# Reading an antibody interface on a PqqD family protein

The surface covered by this antibody Fv combined a strand, its flanking loops and neighbouring helices of a PqqD family protein from Microbacterium. No experiment lies behind these pages: the structures were modelled, and every verdict on binding came from a computed assessment of the interface.

Target sequence: MSIGVAPSVGVEIADDAVYAAALPDGPIIVLRDSAQLIWQEAVGRERDQAIAAIAGLTGEAEGAISGPFHAFVDELVALGLLRED

Starting Fv: VH: EVQLVESGPALVKPTQTLTLTCSFSGFSPSTSYFAISWIRQPPGKALEWLALILVLDNNKYITYSSSLKTRLTISKDTSKSQVVLTMTNMDPVDTATYYCARLDMEAYFEGENFGLWGRGTLVTVSS VL: QPVLTQPPSASGTPGQRVTISCSGSSSNIGFFGVSWYQQVPGTAPKLLIYGNNYRPSGVPDRFSGSKSATSASLAISGLQSEDEADYYCAARDGSLNDYAVFGGGTKLTVL

Computed backbone of the complex, before any changes:
């Protein structure tokens, strides 16, 4: 299953943050630092592929990344900001 | 004025279920967009996070303290601006001040931001 | 059994700069943003810092936060008598999958 932006969600990607909102009237959710990294590496990938990419970028072990990664993606999907195909 | 108020019993017997209510008013967003958490503090001891409910319109996310999750349920009252916490099988070590707190939805993913707290309610579990 | 370790006490004199440390691990401070709370005895905690170094509206700029590796620090410059309180760090923990884990607290005394 590949991760994507959910329907009717607006996204702005800046150098230091991702801004996401369920349109038309949802609050603007800000993702910085590790949350930004998780969003940007997750969209367009399957979970295992994204975890491997983050490990490569940060030098951290996949085992240290997988817990927080799954938690954030589960939260973003439950909140209707991301979806998994 | 923005306020959170905890309510519930001051005294609970061992093995009983505790029910606490967090009432919130005077802030935007409405009952459609909010994040409420419960945190407790035993007398003279550190803060301990219990549970979180995050609501974005028809979507919600709920999570519990890993050490207490089998005893906890957090829910939203759909007709009121209230969040309810239940904690089963109370024990004297659960004696604490119980707080509800609001998170800033926009900064939810930037880290814990319990920016608004109720004054807390002391729950004593009798020996 | 706090997951995050803080010194149990700290002290300073009015006008001084004091720092309070918070030690964690790669599963919490090393990966997630750190928050700091002030608690005056008998009152609810108050958020001072979130996301390592962001101050909510109404918090004086003499409070500042920083993070390096798996440790965080709260600095209080221009120390005032009303700063006498308990201070807690907090972070998300990915190993426990807990939204918040708190330090054991540091009692700051203003001499």
């Amino acid at each position: 299953m590949s991760i994507g932006v959910a329907p009717s969600v607006g996204v702005e990607i800046a150098d230091d943050a991702v801004y996401a909102a369920a349109l038309p009237d949802g609050p603007i959710i800000v993702l910085r630092d590790s949350a930004q990294l998780i969003w940007q590496e997750a969209v367009g990938r399957e979970r295992d592929q994204a975890i491997a990419a983050i490990a490569g970028l940060t030098g951290e072990a996949e085992g240290a990344i997988s817990g927080p990664f799954h938690a954030f993606v589960d939260e973003l999907v439950a909140l209707g900001l991301l979806r998994e195909d | 004025e923005v306020q959170l108020v905890e309510s519930g019993p001051a005294l609970v017997k061992p093995t009983q279920t505790l029910t606490l209510t967090c009432s919130f008013s005077g802030f935007s967003p409405s009952t459609s967009y909010f994040a409420i958490s419960w945190i407790r503090q035993p007398p003279g001891k550190a803060l301990e996070w219990l549970a979180l409910i995050l609501v974005l319109d028809n979507n919600k996310y709920i999570t519990y303290s890993s050490s207490l999750k089998t005893r906890l349920t957090i829910s939203k009252d759909t007709s009121k601006s209230q969040v309810v916490l239940t904690m089963t099988n109370m024990d004297p070590v659960d004696t604490a001040t119980y707080y509800c707190a609001r998170l800033d939805m926009e900064a939810y993913f930037e880290g814990e931001n319990f920016g608004l707290w109720g004054r807390g309610t002391l729950v004593t579990v009798s020996s | 059994q706090p997951v995050l370790t803080q010194p149990p006490s700290a002290s300073g004199t009015p006008g001084q700069r004091v720092t309070i440390s918070c030690s964690g691990s790669s599963s919490n401070i090393g990966f997630f943003g750190v928050s700091w709370y002030q608690q005056v005895p008998g009152t609810a905690p108050k958020l001072l810092i979130y996301g390592n170094n962001y101050r909510p509206s109404g918090v004086p700029d003499r409070f500042s936060g920083s993070k390096s590796a798996t440790s965080a620090s709260l600095a209080i410059s221009g120390l005032q008598s009303e700063d006498e309180a308990d201070y807690y760090c907090a972070a998300r923990d990915g190993s426990l999958n807990d939204y918040a884990v708190f330090g054991g607290g540091t009692k700051l005394t203003v001499l």

Residues marked heavy or light belong to the antibody, and unmarked ones to the target. Numbering runs sequentially along each chain.

In the starting model, heavy CDR-H3 lay between the target's Ile29–Leu31 strand and the helix carrying Phe72, Glu75 and Leu79. Heavy CDR-H2 covered the end of that helix, while the light chain reached Ser34, Pro68, Phe72 and Glu75. Each mutant was built on the current lead, initially the starting Fv, and compared with it.

## 1. Light G94R

Light G94R underperformed in silico. In CDR-L3, light Gly94 had only grazed Gly67 and Pro68. The arginine packed against Pro68, but light Phe31 and Phe32 both lost that proline, and light Phe31 lost its backbone hydrogen bond to Ser34. The long side chain probably crowded its neighbours, a cost that a new contact between heavy Leu56 and Ile29 did not repay.

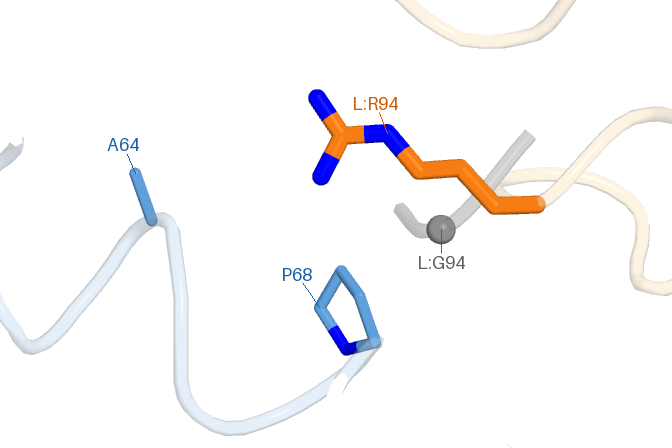
Light G94R near Ala64 and Pro68, with the old side chain gray, the new one orange and target residues blue. In every panel, a dashed line is a polar contact in that particular model; the discussion ignores those that don't recur across predictions.

## 2. Heavy F109M

Predicted affinity was essentially unchanged by heavy F109M. From CDR-H3, heavy Phe109 had packed against Ile29, Leu31, Phe72, Glu75, Leu76 and Leu79. Methionine kept Leu31, Phe72 and Glu75, while heavy Tyr108 picked up Ile29 and heavy Glu106 lost its backbone hydrogen bond to Val30. A flexible hydrophobic side chain apparently filled enough of this largely nonpolar pocket, but the lead kept phenylalanine.

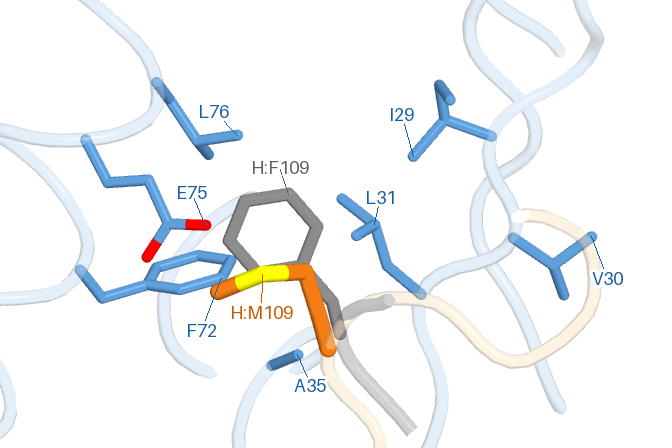
Heavy F109M among Ile29, Leu31, Phe72, Glu75 and Leu76.

## 3. Heavy Y108E

Heavy Y108E scored about level with the current lead. In CDR-H3, heavy Tyr108 had packed on Glu75 and hydrogen-bonded to it, whereas the glutamate merely brushed Arg32. Light Phe32 and Arg92 lost their packing on Phe72, but light Arg92 gained a hydrogen bond to the Ala71 backbone and light Phe31 reached Ile65. Gains and losses may have cancelled, and the substitution was not kept.

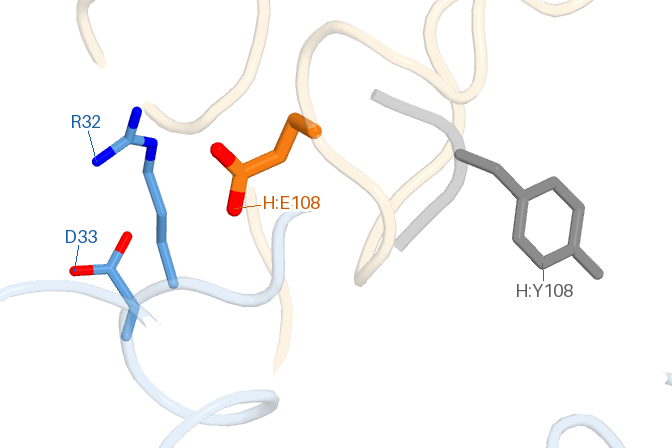
Heavy Y108E near Arg32 and Asp33, with the old binder laid onto the new pose.

## 4. Heavy M105L

Heavy M105L was expected neither to help nor to hurt. Both methionine and leucine at this CDR-H3 position made only glancing contact with Pro27 and Ile29. Exchanging similar hydrophobic residues at the rim left the interface much as it was.

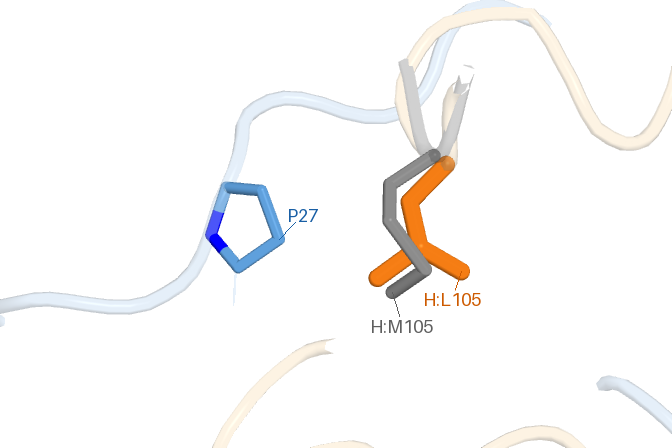
Heavy M105L beside Pro27.

## 5. Heavy E106Y

With heavy E106Y, predicted affinity decreased. Heavy Glu106 had packed on Ile28 and formed a backbone-to-backbone hydrogen bond with Val30; the tyrosine only packed on Val30. Heavy Phe109 also lost Glu75 and Leu79, light Phe32 lost Phe72, and heavy Glu110 came close to the like-charged Asp33. Mutant 2 had lost the same hydrogen bond without penalty, so the wider disturbance of CDR-H3 seemed the likelier cause.

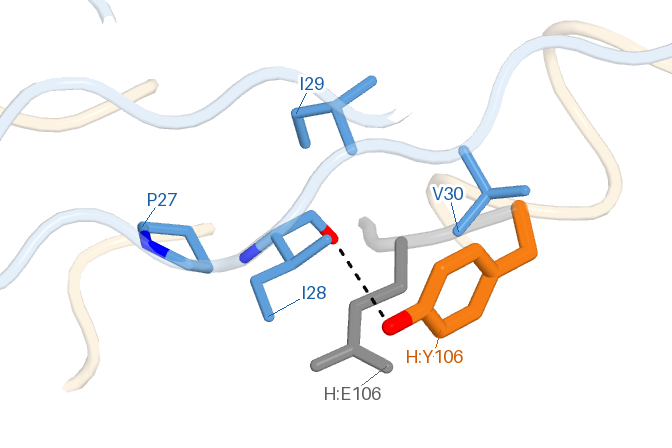
Heavy E106Y alongside Pro27, Ile28, Ile29 and Val30.

## 6. Heavy N59V

The heavy N59V mutant scored below the current lead. Asparagine and valine both packed on Leu79 from CDR-H2, so the contacts offered no explanation. A β-branched residue may have suited the loop's conformation less well.

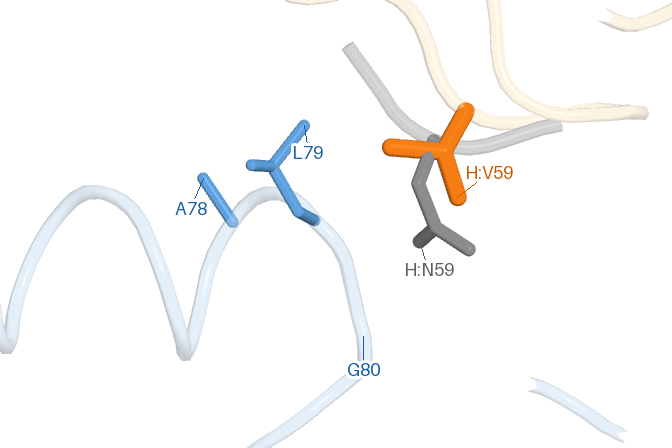
Heavy N59V near Ala78, Leu79 and Gly80.

## 7. Heavy K60Y

Heavy K60Y outperformed the starting Fv in silico and became the current lead. In CDR-H2, heavy Lys60 had scarcely touched Ala78, and the tyrosine made no persistent contact with the target. Any benefit was presumably indirect, perhaps through the way the loop was supported.

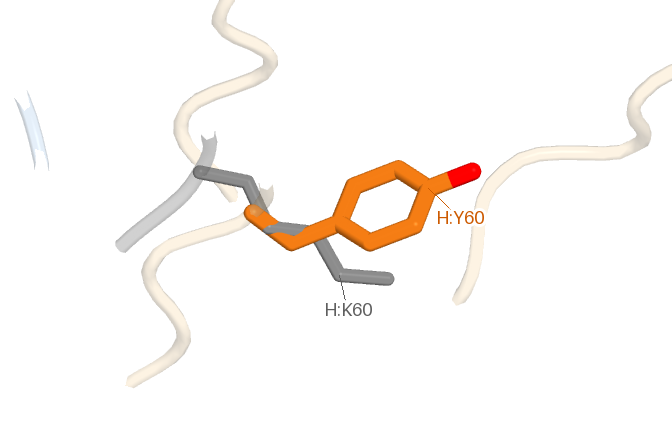
Heavy K60Y, with no target residue close enough to be drawn.

## 8. Heavy F109S

Heavy F109S was expected to hurt binding. Serine gave up the phenylalanine's packing between strand and helix and only skimmed Val30, Arg32 and Ala35. The pose shifted, with heavy Tyr33 losing Asp25 and Gly26 and heavy Glu106 losing Ile28, although heavy Leu54 gained Glu75 and heavy Tyr108 gained Ile29. Together with the tolerated methionine, this suggested that the pocket needed hydrophobic bulk, though not necessarily a ring.

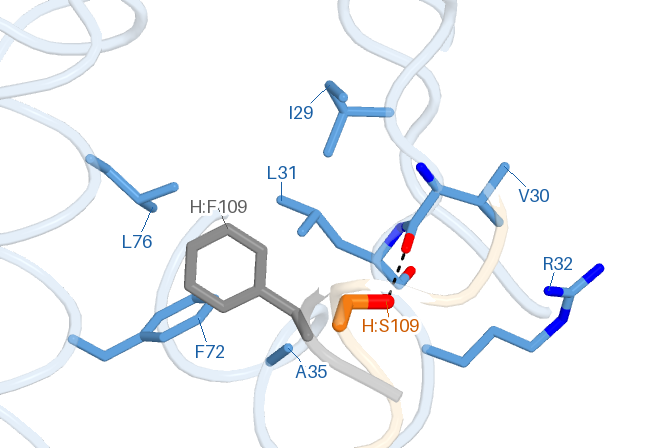
Heavy F109S among Val30, Leu31, Arg32, Ala35 and Phe72.

## 9. Heavy L56N

Predicted affinity increased with heavy L56N, which joined K60Y in the current lead. In CDR-H2, heavy Leu56 had simply packed on Leu79. Asparagine kept that contact and added hydrogen bonds to the backbone of Ala78 and Leu79. The last turn of a helix exposes carbonyl oxygens that lack helical partners, so an amide donor plausibly capped them as leucine could not.

Nearby, heavy Leu54 gained Glu75 and heavy Tyr61 exchanged Ala78 for Asp74. Heavy Tyr33 lost Asp25, and heavy Glu106 lost Ile28.

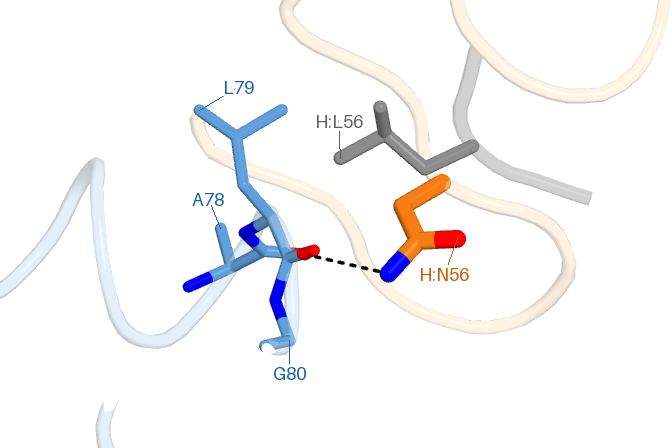
Heavy L56N beside Ala78, Leu79 and Gly80.

## 10. Heavy Y33Q

Heavy Y33Q performed much like the current lead in silico and was set aside. From CDR-H1, heavy Tyr33 had packed on Gly26, Pro27 and Leu79. Glutamine dropped Gly26, kept the others and hydrogen-bonded to the Leu79 backbone. The new bond may only have offset the loss of the ring's surface.

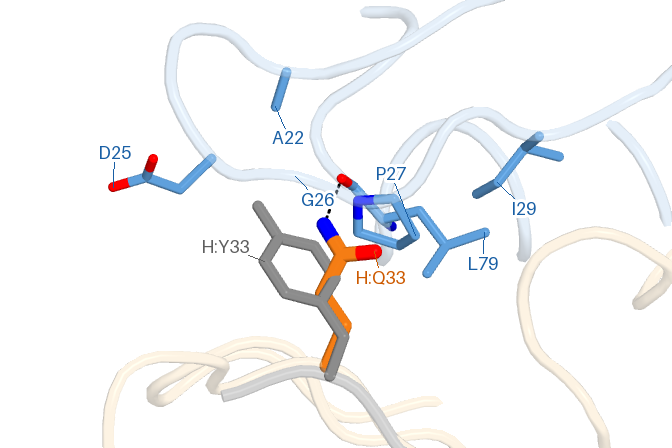
Heavy Y33Q near Gly26, Pro27, Ile29 and Leu79.

## 11. Heavy Y60R

Heavy Y60R scored below the current lead. The tyrosine now grazed Ala78, and the arginine had no stable target contact. Elsewhere, heavy Asn56 lost its packing on Leu79 and heavy Met105 lost its packing on Pro27. These losses fitted the idea that this position acted through the surrounding loops.

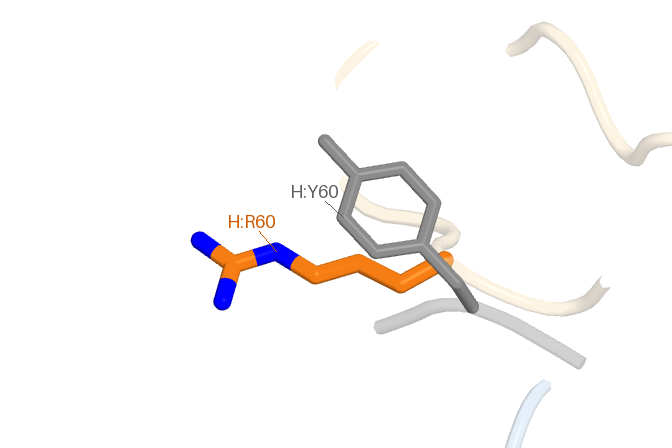
Heavy Y60R, with no target residue within drawing range.

## 12. Light R92Y

Predicted affinity decreased sharply with light R92Y. In CDR-L3, light Arg92 had packed on Phe72 and formed a salt bridge with Glu75. Tyrosine lost both and lay against Pro68 and Ala71 instead. Neutral packing apparently could not replace a side chain that both covered a hydrophobic ring and balanced the adjacent negative charge.

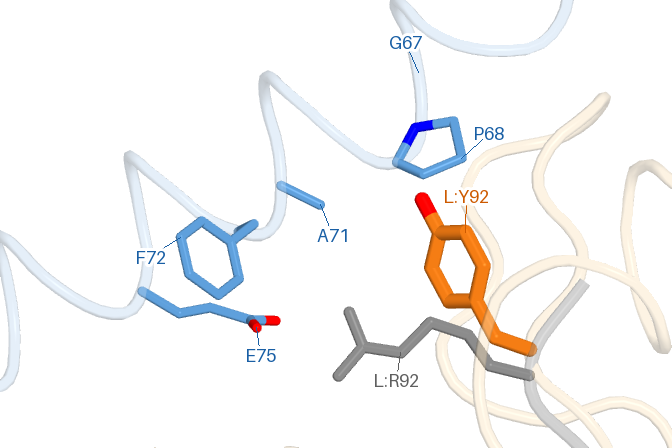
Light R92Y near Pro68, Ala71, Phe72 and Glu75.

## 13. Heavy Y61Q

Heavy Y61Q left predicted affinity about where it was. In CDR-H2, heavy Tyr61 had packed on Asp74 and Glu75; glutamine kept both and added Ala78. This polar stretch of helix seemed to accept either side chain, and the lead retained tyrosine.

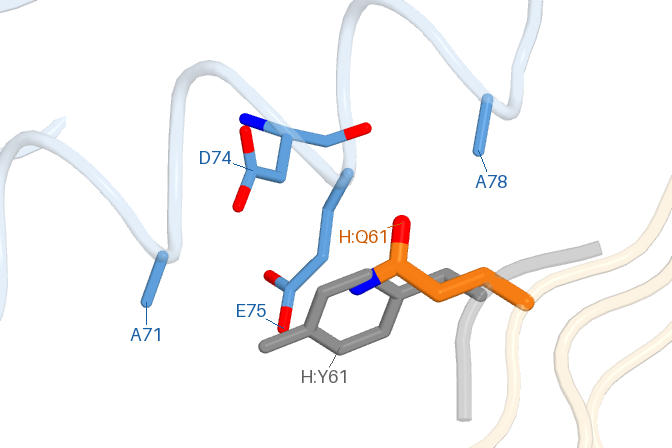
Heavy Y61Q against Asp74, Glu75 and Ala78.

## 14. Light F31W

The light F31W mutant scored on a par with the current lead and was not adopted. In CDR-L1, tryptophan preserved the phenylalanine's packing and backbone hydrogen bond at Ser34, while trading Pro68 for Ile65. The larger ring appeared to relocate a nonpolar contact without improving on it.

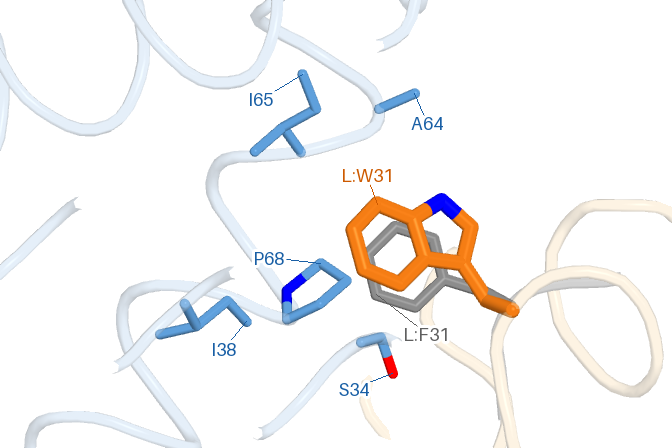
Light F31W near Ser34, Ile65 and Pro68.

## 15. Light Y54F

No appreciable effect was expected from light Y54F. In CDR-L2, light Tyr54 had lain at the limit of contact with Arg32, and phenylalanine packed against it. Neither the closer approach nor the missing hydroxyl seemed to matter much, so tyrosine stayed.

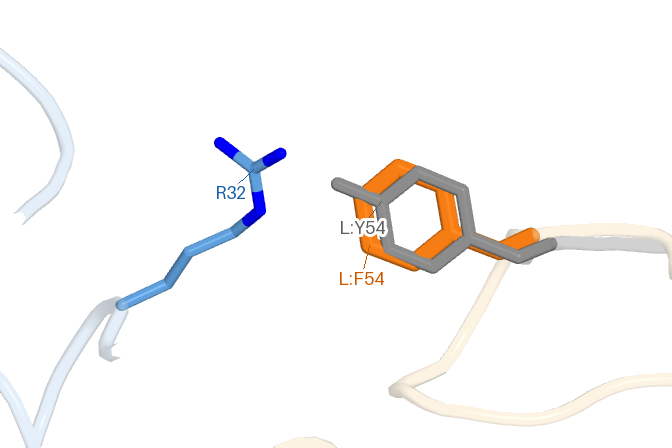
Light Y54F beside Arg32.

## 16. Heavy Y60K

Heavy Y60K, which restored the original lysine with heavy Asn56 now present, underperformed in silico. The tyrosine's faint contact with Ala78 disappeared, and heavy Met105 again lost Pro27. Tyrosine had thus scored above lysine in both backgrounds, and above arginine too. Either its ring or the absence of positive charge could have been responsible; the contacts did not settle which.

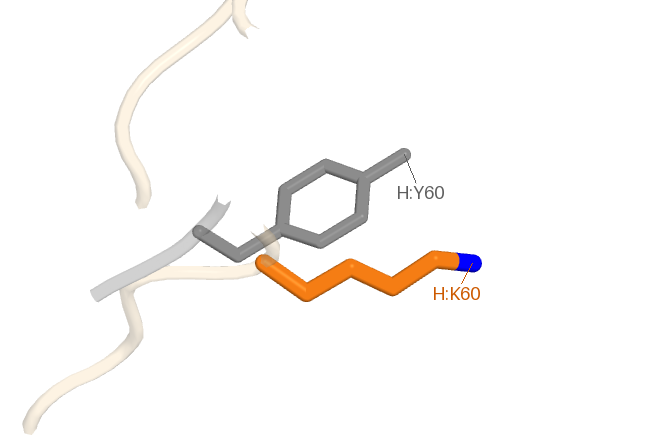
Heavy Y60K, with no target residue near enough to appear.

## 17. Light Y54W

Predicted affinity held steady with light Y54W. Like the tyrosine it replaced, tryptophan only brushed Arg32. All the aromatic residues tried here behaved alike, as might be expected at the edge of an interface.

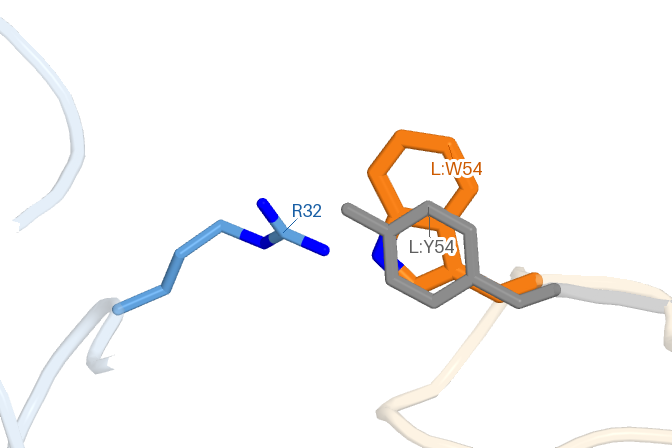
Light Y54W near Arg32.

## The final design and what the target favored

The best design overall was mutant 9, carrying heavy L56N/K60Y. It outperformed the starting Fv in silico, and its interface was predicted with confidence.

Final Fv: VH: EVQLVESGPALVKPTQTLTLTCSFSGFSPSTSYFAISWIRQPPGKALEWLALILVNDNNYYITYSSSLKTRLTISKDTSKSQVVLTMTNMDPVDTATYYCARLDMEAYFEGENFGLWGRGTLVTVSS VL: QPVLTQPPSASGTPGQRVTISCSGSSSNIGFFGVSWYQQVPGTAPKLLIYGNNYRPSGVPDRFSGSKSATSASLAISGLQSEDEADYYCAARDGSLNDYAVFGGGTKLTVL

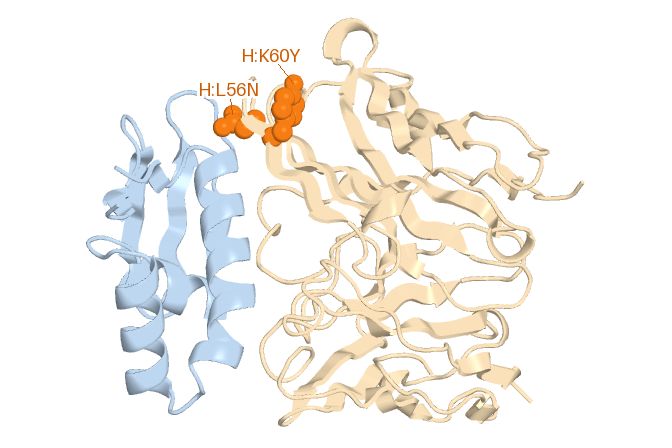
The final complex, with the target pale blue, the binder pale orange and the side chains changed by heavy L56N/K60Y as orange spheres.

The predictions favored a large hydrophobic residue, phenylalanine or methionine, at heavy 109, in the pocket around Leu31 and Phe72. They favored arginine at light 92, lying on Phe72 and paired with Glu75, and asparagine at heavy 56 to cap the helix at Ala78 and Leu79. Tyrosine was preferred at heavy 60, probably for indirect reasons. Heavy Glu110 formed a salt bridge with Arg32 and light Phe32 covered Pro68 and Phe72, but neither was varied.

Heavy 33, 61, 105 and 108 and light 31 and 54 tolerated the substitutions tried without a predicted gain. The models argued against a small polar residue at heavy 109, lysine or arginine at heavy 60, valine at heavy 59, and the bulky replacements at light 94 and heavy 106 that disturbed neighbouring contacts. Above all, they disfavored giving up the arginine at light 92 that balanced the target's Glu75.